# Editing a minibinder against a VOC domain-containing protein

The target is a VOC domain-containing protein: MSLISVEKTITIALSVSDRHASADWYTSMLGFELLYHADEAGWSEVATNTDGVTIGFGEHTKPVPGNSVPVFGIADIEDARSKLEGAGVKFDGPTDVVEGMVKTATFYDPDGNALMLAEDLTGGQ

The starting binder is: QRRLTREERIRRAARRIRRAAEEIIAARRRRRRANGDENADSEDYLEWDRIIALAVIGRLMSAFARRIQ

Computed backbone of the complex, before any changes:
Amino acid sequence: MSLISVEKTITIALSVSDRHASADWYTSMLGFELLYHADEAGWSEVATNTDGVTIGFGEHTKPVPGNSVPVFGIADIEDARSKLEGAGVKFDGPTDVVEGMVKTATFYDPDGNALMLAEDLTGGQ
Amino acid sequence: QRRLTREERIRRAARRIRRAAEEIIAARRRRRRANGDENADSEDYLEWDRIIALAVIGRLMSAFARRIQ
Repeated sequence: MSLISVEKTITIALSVSDRHASADWYTSMLGFELLYHADEAGWSEVATNTDGVTIGFGEHTKPVPGNSVPVFGIADIEDARSKLEGAGVKFDGPTDVVEGMVKTATFYDPDGNALMLAEDLTGGQ
Repeated sequence: QRRLTREERIRRAARRIRRAAEEIIAARRRRRRANGDENADSEDYLEWDRIIALAVIGRLMSAFARRIQ
């Protein structure tokens, strides 16, 4: 029995220098499918060949090797956070909230790799 | 009244989601300042905030794109 139950989709966020070049690399080298470019958000996304797993590319910061952040959905972030903290998991400050959109919380594995939970506040809209 | 294309819906969502990520960055900086952290505006913190913002943008865009496919 797991302490928390993440949803069955994963967004893997990568920092890159050129989103269009990265999307082309992943489609041409790995056979992934371009889903869209969202220029106003500085984000581009490809579908992998694993259901529920996508990789996306942002230009918001300088790329650093190993600096990927897997993001999992969660139904109740405060409940999940309470359980993980009770088991000794370290979090990066309090839950971030954008009213009507999302709650997010970043936490670390024992080696310091960052992971994120996201609770949808839009009601699926 | 004209129905929005998929690309138009993505552009509108992207603008909204970028603003949400900017709000998170600003709130994180305010919290560090309110806690008296003398390094609240350090480049290391700002860089980390931008990585977090990217992950937030990515998850929100991904969830939106799944809904409108």

Every structure and outcome here is computed, and none is measured.

## The contact faces of the two helices

The first design, I57Q/M61R, is expected to reduce affinity sharply, so the starting binder remains the template, the best design so far. On its second helix, Ile57 rests against target Trp43 and His60, and Met61 against target Tyr36 and Trp43. With polar replacements, no reliable complex emerges. These rings probably prefer nonpolar partners, though neither edit can be blamed alone.

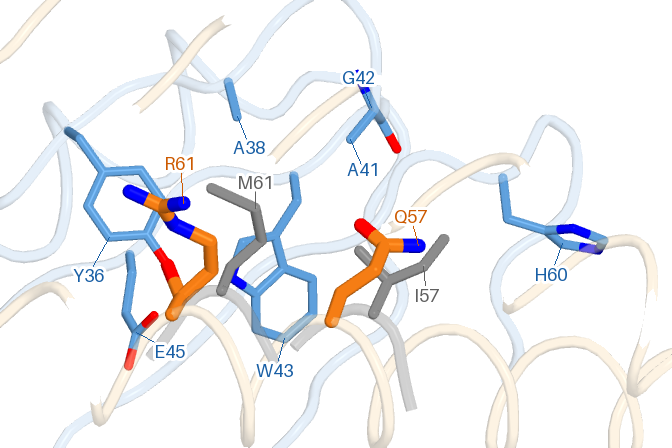
I57Q/M61R near target Tyr36, Trp43 and His60, with old side chains in gray, new ones in orange and target residues in blue. Throughout, dashed lines are the polar contacts of just the one model drawn; the text goes by what most predictions agree on, which may be fewer bonds.

R16V/I24M, on the first helix, is inferior by the score. Both positions keep their target partners, Met101 for the former and Asp96 and Val98 for the latter. Other contacts shift, including the loss of binder Ala20 against target Val98, but which edit does the harm is unclear.

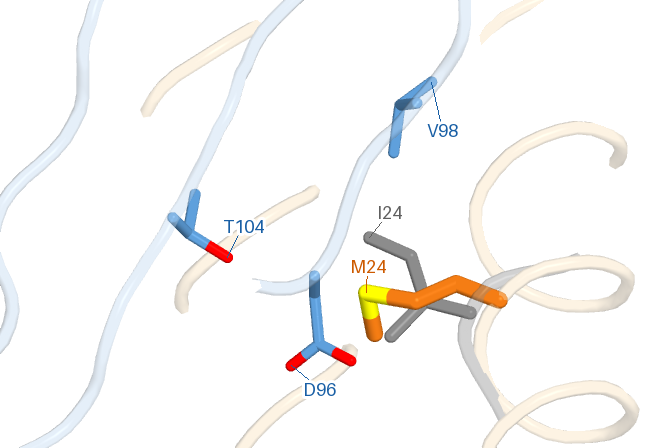
I24M beside target Asp96, Val98 and Thr104.

A large drop in affinity is expected from I52N. Binder Ile52 lies against target Thr106 and Met116, and with asparagine the binder has no dependable placement. Burying an amide here likely costs hydrogen bonds to water that the site cannot replace.

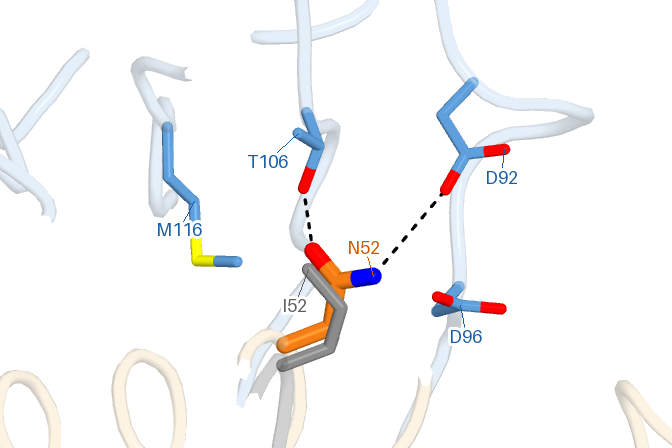
I52N with target Thr106 and Met116.

E47Q leaves predicted affinity about the same and is not kept. Binder Glu47 hydrogen-bonds to target Thr61, whereas glutamine only grazes that area, so the bond appears dispensable.

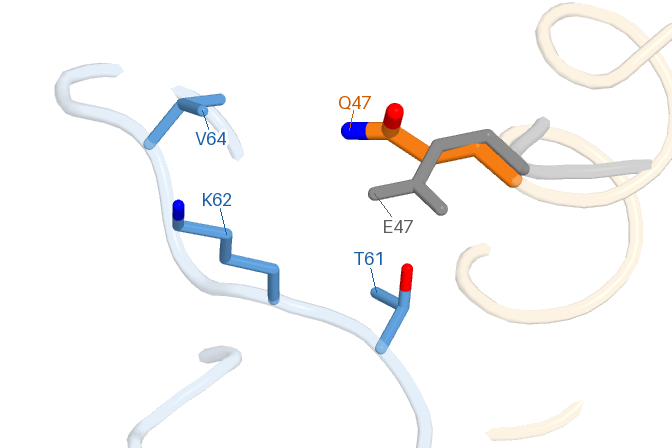
E47Q near target Thr61, Lys62 and Val64.

By the score, A20I is far inferior. Alanine and isoleucine at this first-helix position both meet target Val98 and Met101. The contacts show no obvious fault, but a branched side chain may be too bulky where the helix approaches the target.

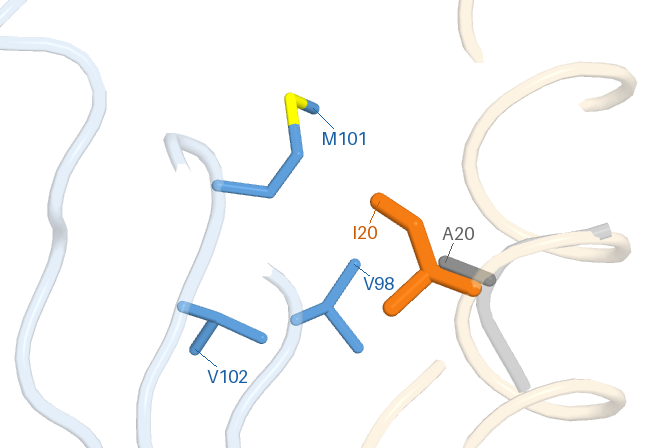
A20I facing target Val98 and Met101.

R59V is expected to reduce affinity greatly. From the second helix, binder Arg59 forms a salt bridge with target Glu7, hydrogen-bonds to Thr9, Thr11 and the Val71 backbone, and lies along Val71 and Phe72. Valine touches only target Val71 and Ala118, apparently too little to repay the lost polar network.

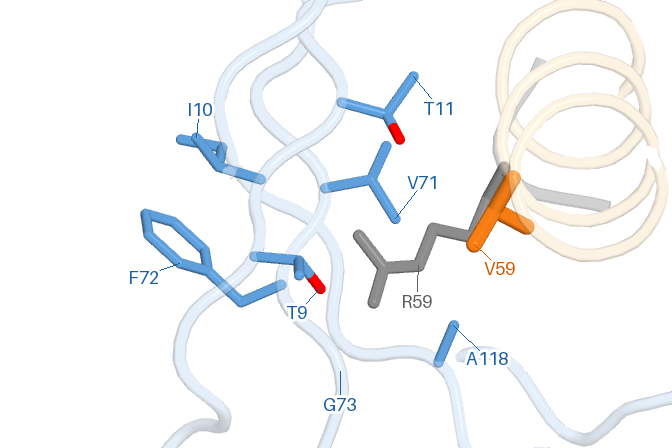
R59V among target Thr9, Thr11, Val71 and Ala118.

## Around target Tyr36, Glu40 and Glu45

A14G is about level with the template by the score and is set aside. Binder Ala14 sits against target Glu40 and Ala41, which glycine hardly reaches. That methyl group seems to contribute little.

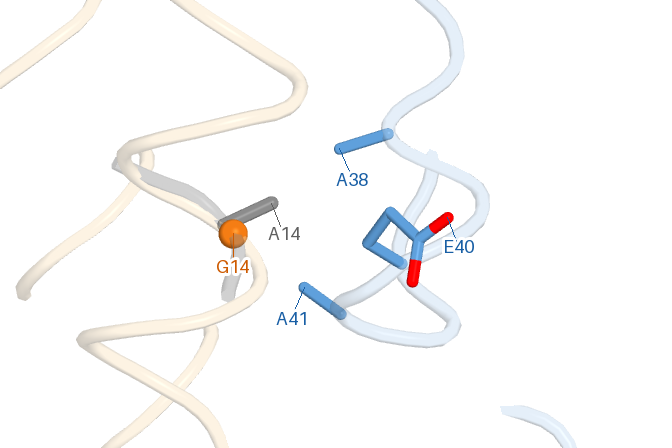
A14G next to target Glu40 and Ala41.

A65Y is expected to enhance affinity, and this design becomes the template. Near the binder's C terminus, Ala65 touches only target Tyr36. Tyrosine keeps that contact, extends over target Leu35 and hydrogen-bonds to its backbone. The gain plausibly comes from a ring that covers more nonpolar surface while offering a polar tip. Farther away, binder Arg50 and Ile51 pick up contacts with target His60 and Thr61, respectively.

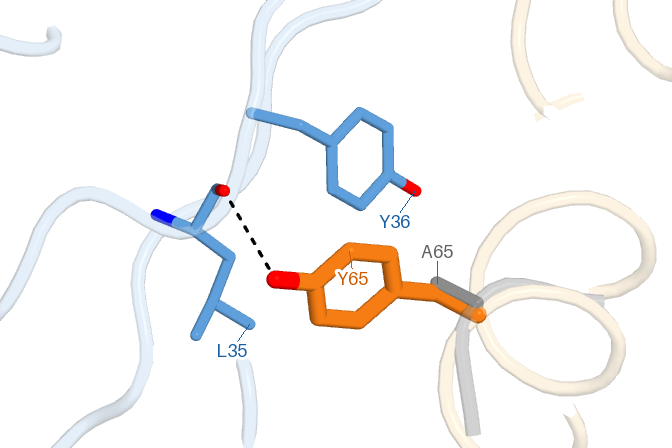
A65Y alongside target Leu35 and Tyr36.

E47L/S62Y is far inferior to the new template by the score. Binder Glu47 hydrogen-bonds to target Thr61, and binder Ser62 to target Thr11 and Glu45, but the edited design yields no trustworthy complex. A large ring crowding the serine's polar site is the likelier cause, since position 47 tolerates glutamine, although neither edit is tested alone.

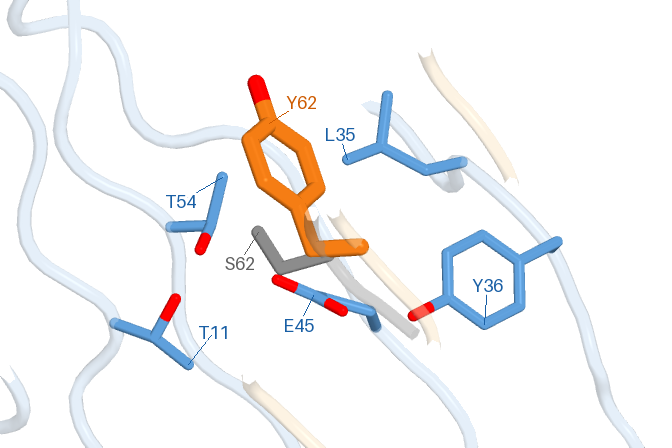
S62Y near target Thr11, Tyr36 and Glu45.

## The target's strands and the His60 loop

No real change in affinity is expected from A27Q, so the template stands. Binder Ala27 has no consistent partner, while glutamine reaches the backbone of target Val97. The new hydrogen bond may merely replace one with water.

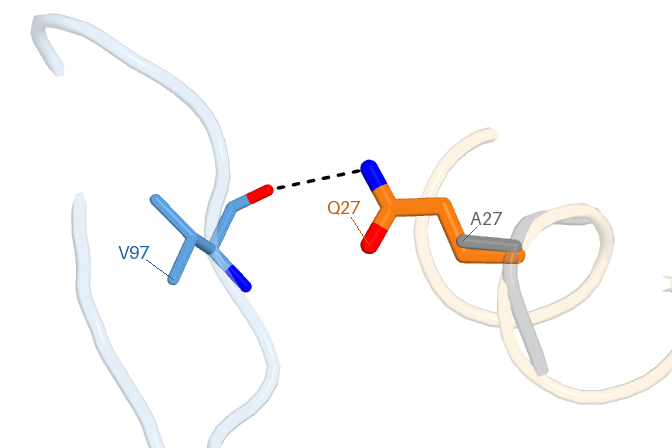
A27Q beside target Val97.

E47Q, now on the template carrying Tyr65, is again equivalent by the score and is not adopted. Glutamine rests on target Thr61 and hydrogen-bonds to the Lys62 backbone instead of to Thr61, seemingly an even trade.

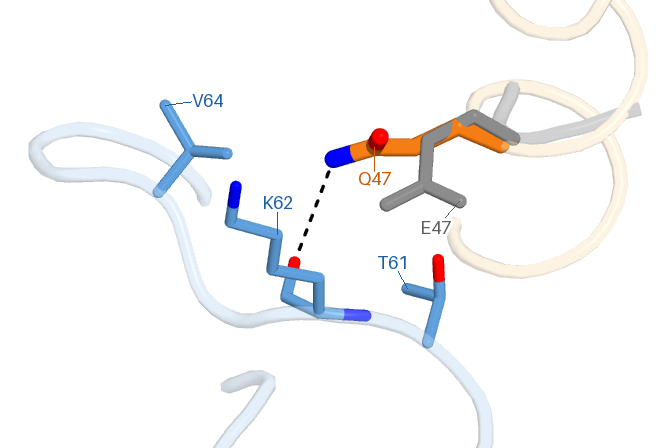
E47Q with target Thr61, Lys62 and Val64.

R59E is expected to reduce affinity steeply. Like valine, glutamate contacts target Val71 and Ala118 and makes none of the arginine's hydrogen bonds. It also places a carboxylate against nonpolar side chains, probably at an added desolvation cost.

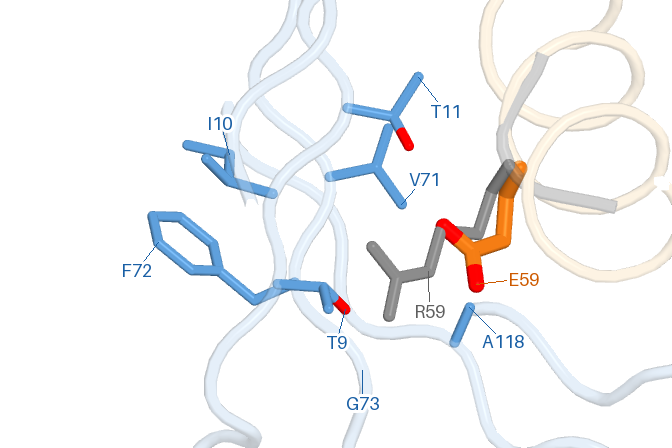
R59E among target Thr9, Thr11, Val71 and Ala118.

With E47T, predicted affinity is essentially unchanged, as is the template. Threonine gives up the hydrogen bond to target Thr61 and only brushes that residue, further evidence that binder position 47 bears little load.

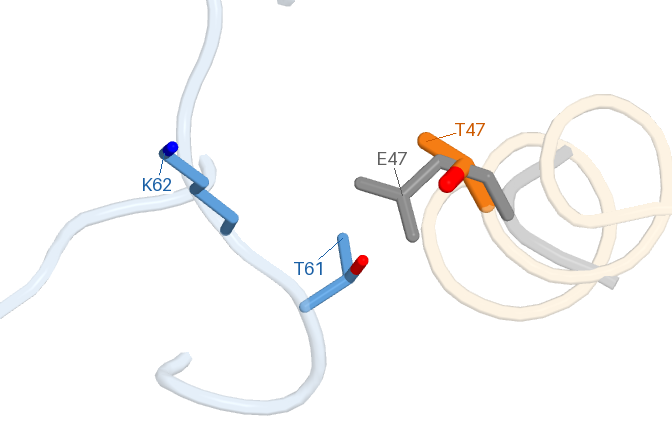
E47T near target Thr61 and Lys62.

I52A is much inferior by the score. Alanine loses the isoleucine's contact with target Thr106 and scarcely reaches Met116, and binder Trp48 loses its hydrogen bond to target Asp92. Since both a small and a polar replacement fare badly, the site appears to need hydrophobic bulk.

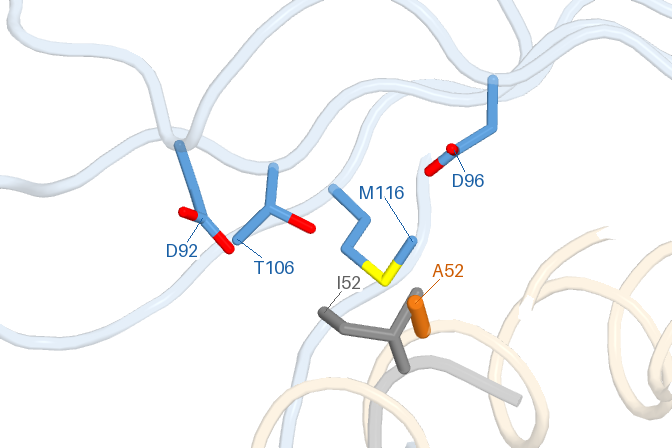
I52A with target Asp92, Thr106 and Met116.

R50I is superior by the score and joins A65Y in the template. On the second helix, binder Arg50 lies against target His60 and Thr61, while isoleucine touches only His60. Neighbouring contacts are lost too, so the contacts do not explain the gain. Perhaps a compact, uncharged side chain settles against the histidine ring at less cost than a flexible, charged one.

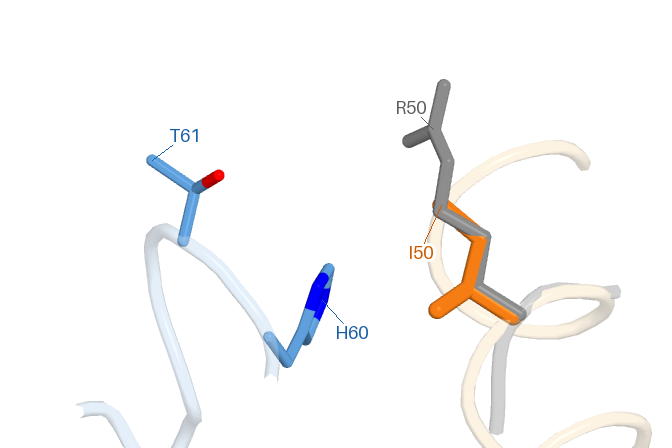
R50I beside target His60 and Thr61.

Reduced affinity is expected for S62N. Binder Ser62 hydrogen-bonds to target Thr11 and Glu45, whereas asparagine bonds to Glu45 and Thr54. Binder Arg59 also loses its bonds to target Thr9 and Thr11, though it gains a salt bridge to Glu7. Even modest extra bulk seems to disturb this polar cluster.

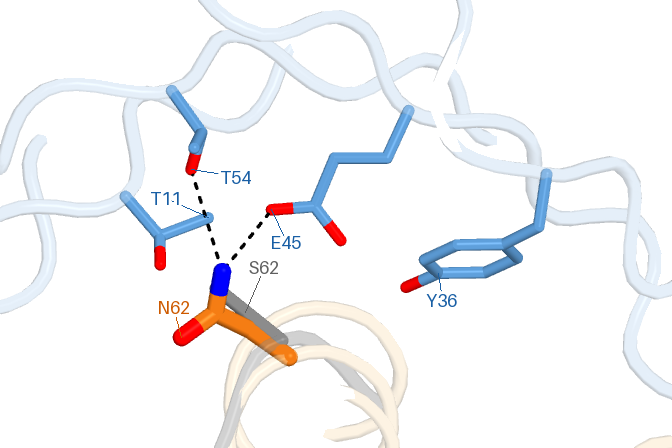
S62N among target Thr11, Glu45 and Thr54.

I51K/R59F is expected to enhance affinity, and both edits enter the template. Binder Ile51 only skims the target, while lysine settles against target Asn67 and Val69. Binder Phe59 exchanges the arginine's hydrogen bonds for contact with target Val71, Gly73, Val102, Ala118 and Asp120. A broad ring may fill this largely nonpolar site as valine and glutamate cannot, but the credit cannot be divided between the two edits.

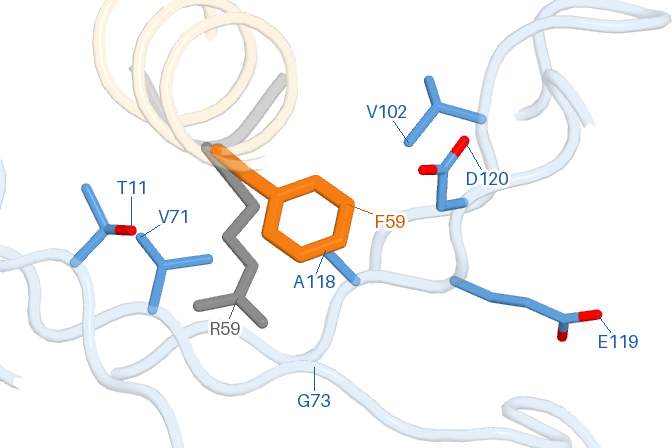
R59F among target Val71, Gly73, Val102, Ala118 and Asp120.

## The surface from target Asp92 to Met101

I24V/R28E is far inferior by the score. Binder Val24 retains the isoleucine's contacts with target Asp96 and Val98. Binder Arg28, however, forms salt bridges with target Asp92 and Asp96, and glutamate replaces them with a negative charge next to Asp96. Binder Ile52 also loses its packing. Repulsion is the natural suspect, though the valine may contribute.

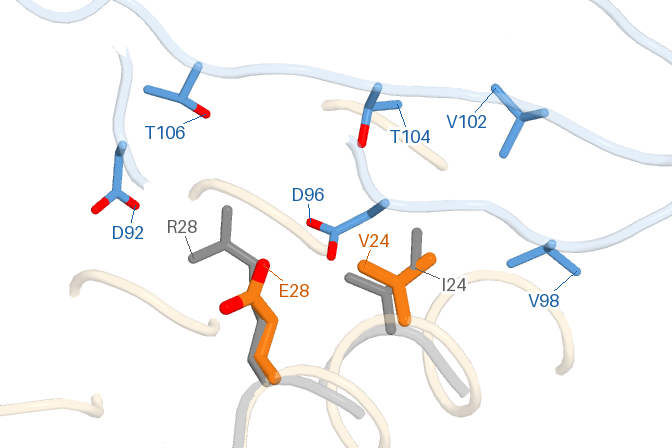
I24V/R28E facing target Asp92, Asp96 and Val98.

A20L/E47S is expected to reduce affinity substantially. Binder Leu20 meets target Val98 and Met101, as alanine does, and binder Ser47 hydrogen-bonds to target His60, which the template's glutamate barely reaches. Given the result for A20I and the tolerance of position 47, excess bulk at position 20 is the more plausible cause.

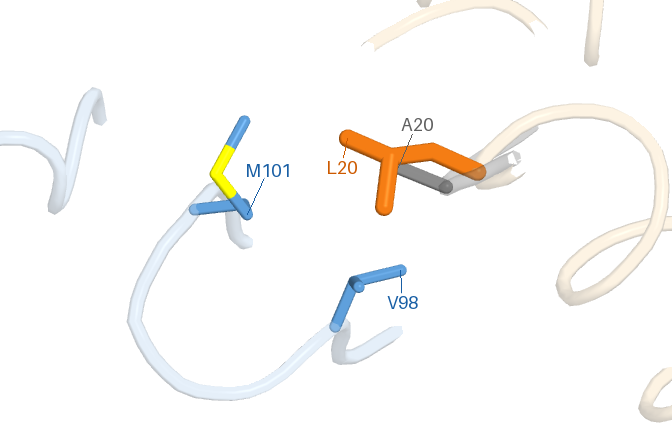
A20L beside target Val98 and Met101.

## What this target wants from a binder

The best design overall carries R50I/I51K/R59F/A65Y and is far superior to the start by the score, with a confidently predicted interface.

Its sequence is: QRRLTREERIRRAARRIRRAAEEIIAARRRRRRANGDENADSEDYLEWDIKIALAVIGFLMSAFYRRIQ

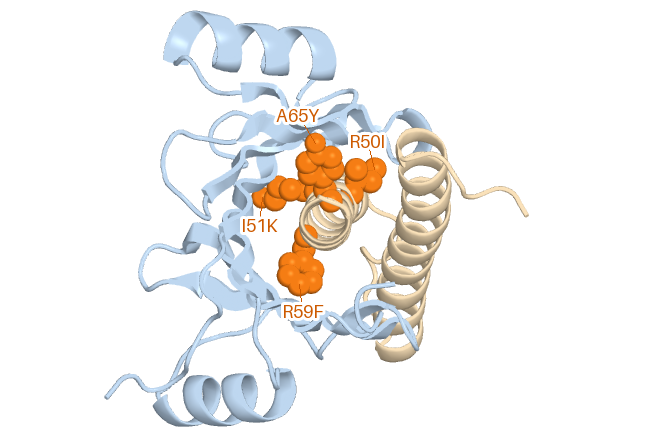
The whole final complex, with the target in pale blue, the binder in pale orange and side chains that differ from the start as orange spheres.

The predictions favor a mostly hydrophobic face on the binder's second helix. Ile52 supplies bulk against target Thr106 and Met116, binder Ile57 and Met61 together cover target Trp43 and Tyr36, and binder Ile50 suits target His60. Tyrosine at binder position 65 extends this face onto target Leu35. Binder position 59 appears to need a large side chain, either arginine with its hydrogen bonds or, better when paired with Lys51, phenylalanine. Valine and glutamate are strongly disfavored there.

Elsewhere on the binder, the predictions favor keeping Ala20 small, Ser62 small and polar, and Arg28 positive opposite target Asp92 and Asp96. The single edits tried at binder positions 14, 27 and 47 make little difference, even when they add a hydrogen bond. The changes to avoid are added bulk at positions 20 and 62, a small or polar residue at 52, polar replacement of the 57 and 61 pair, and negative charge facing the target's aspartates.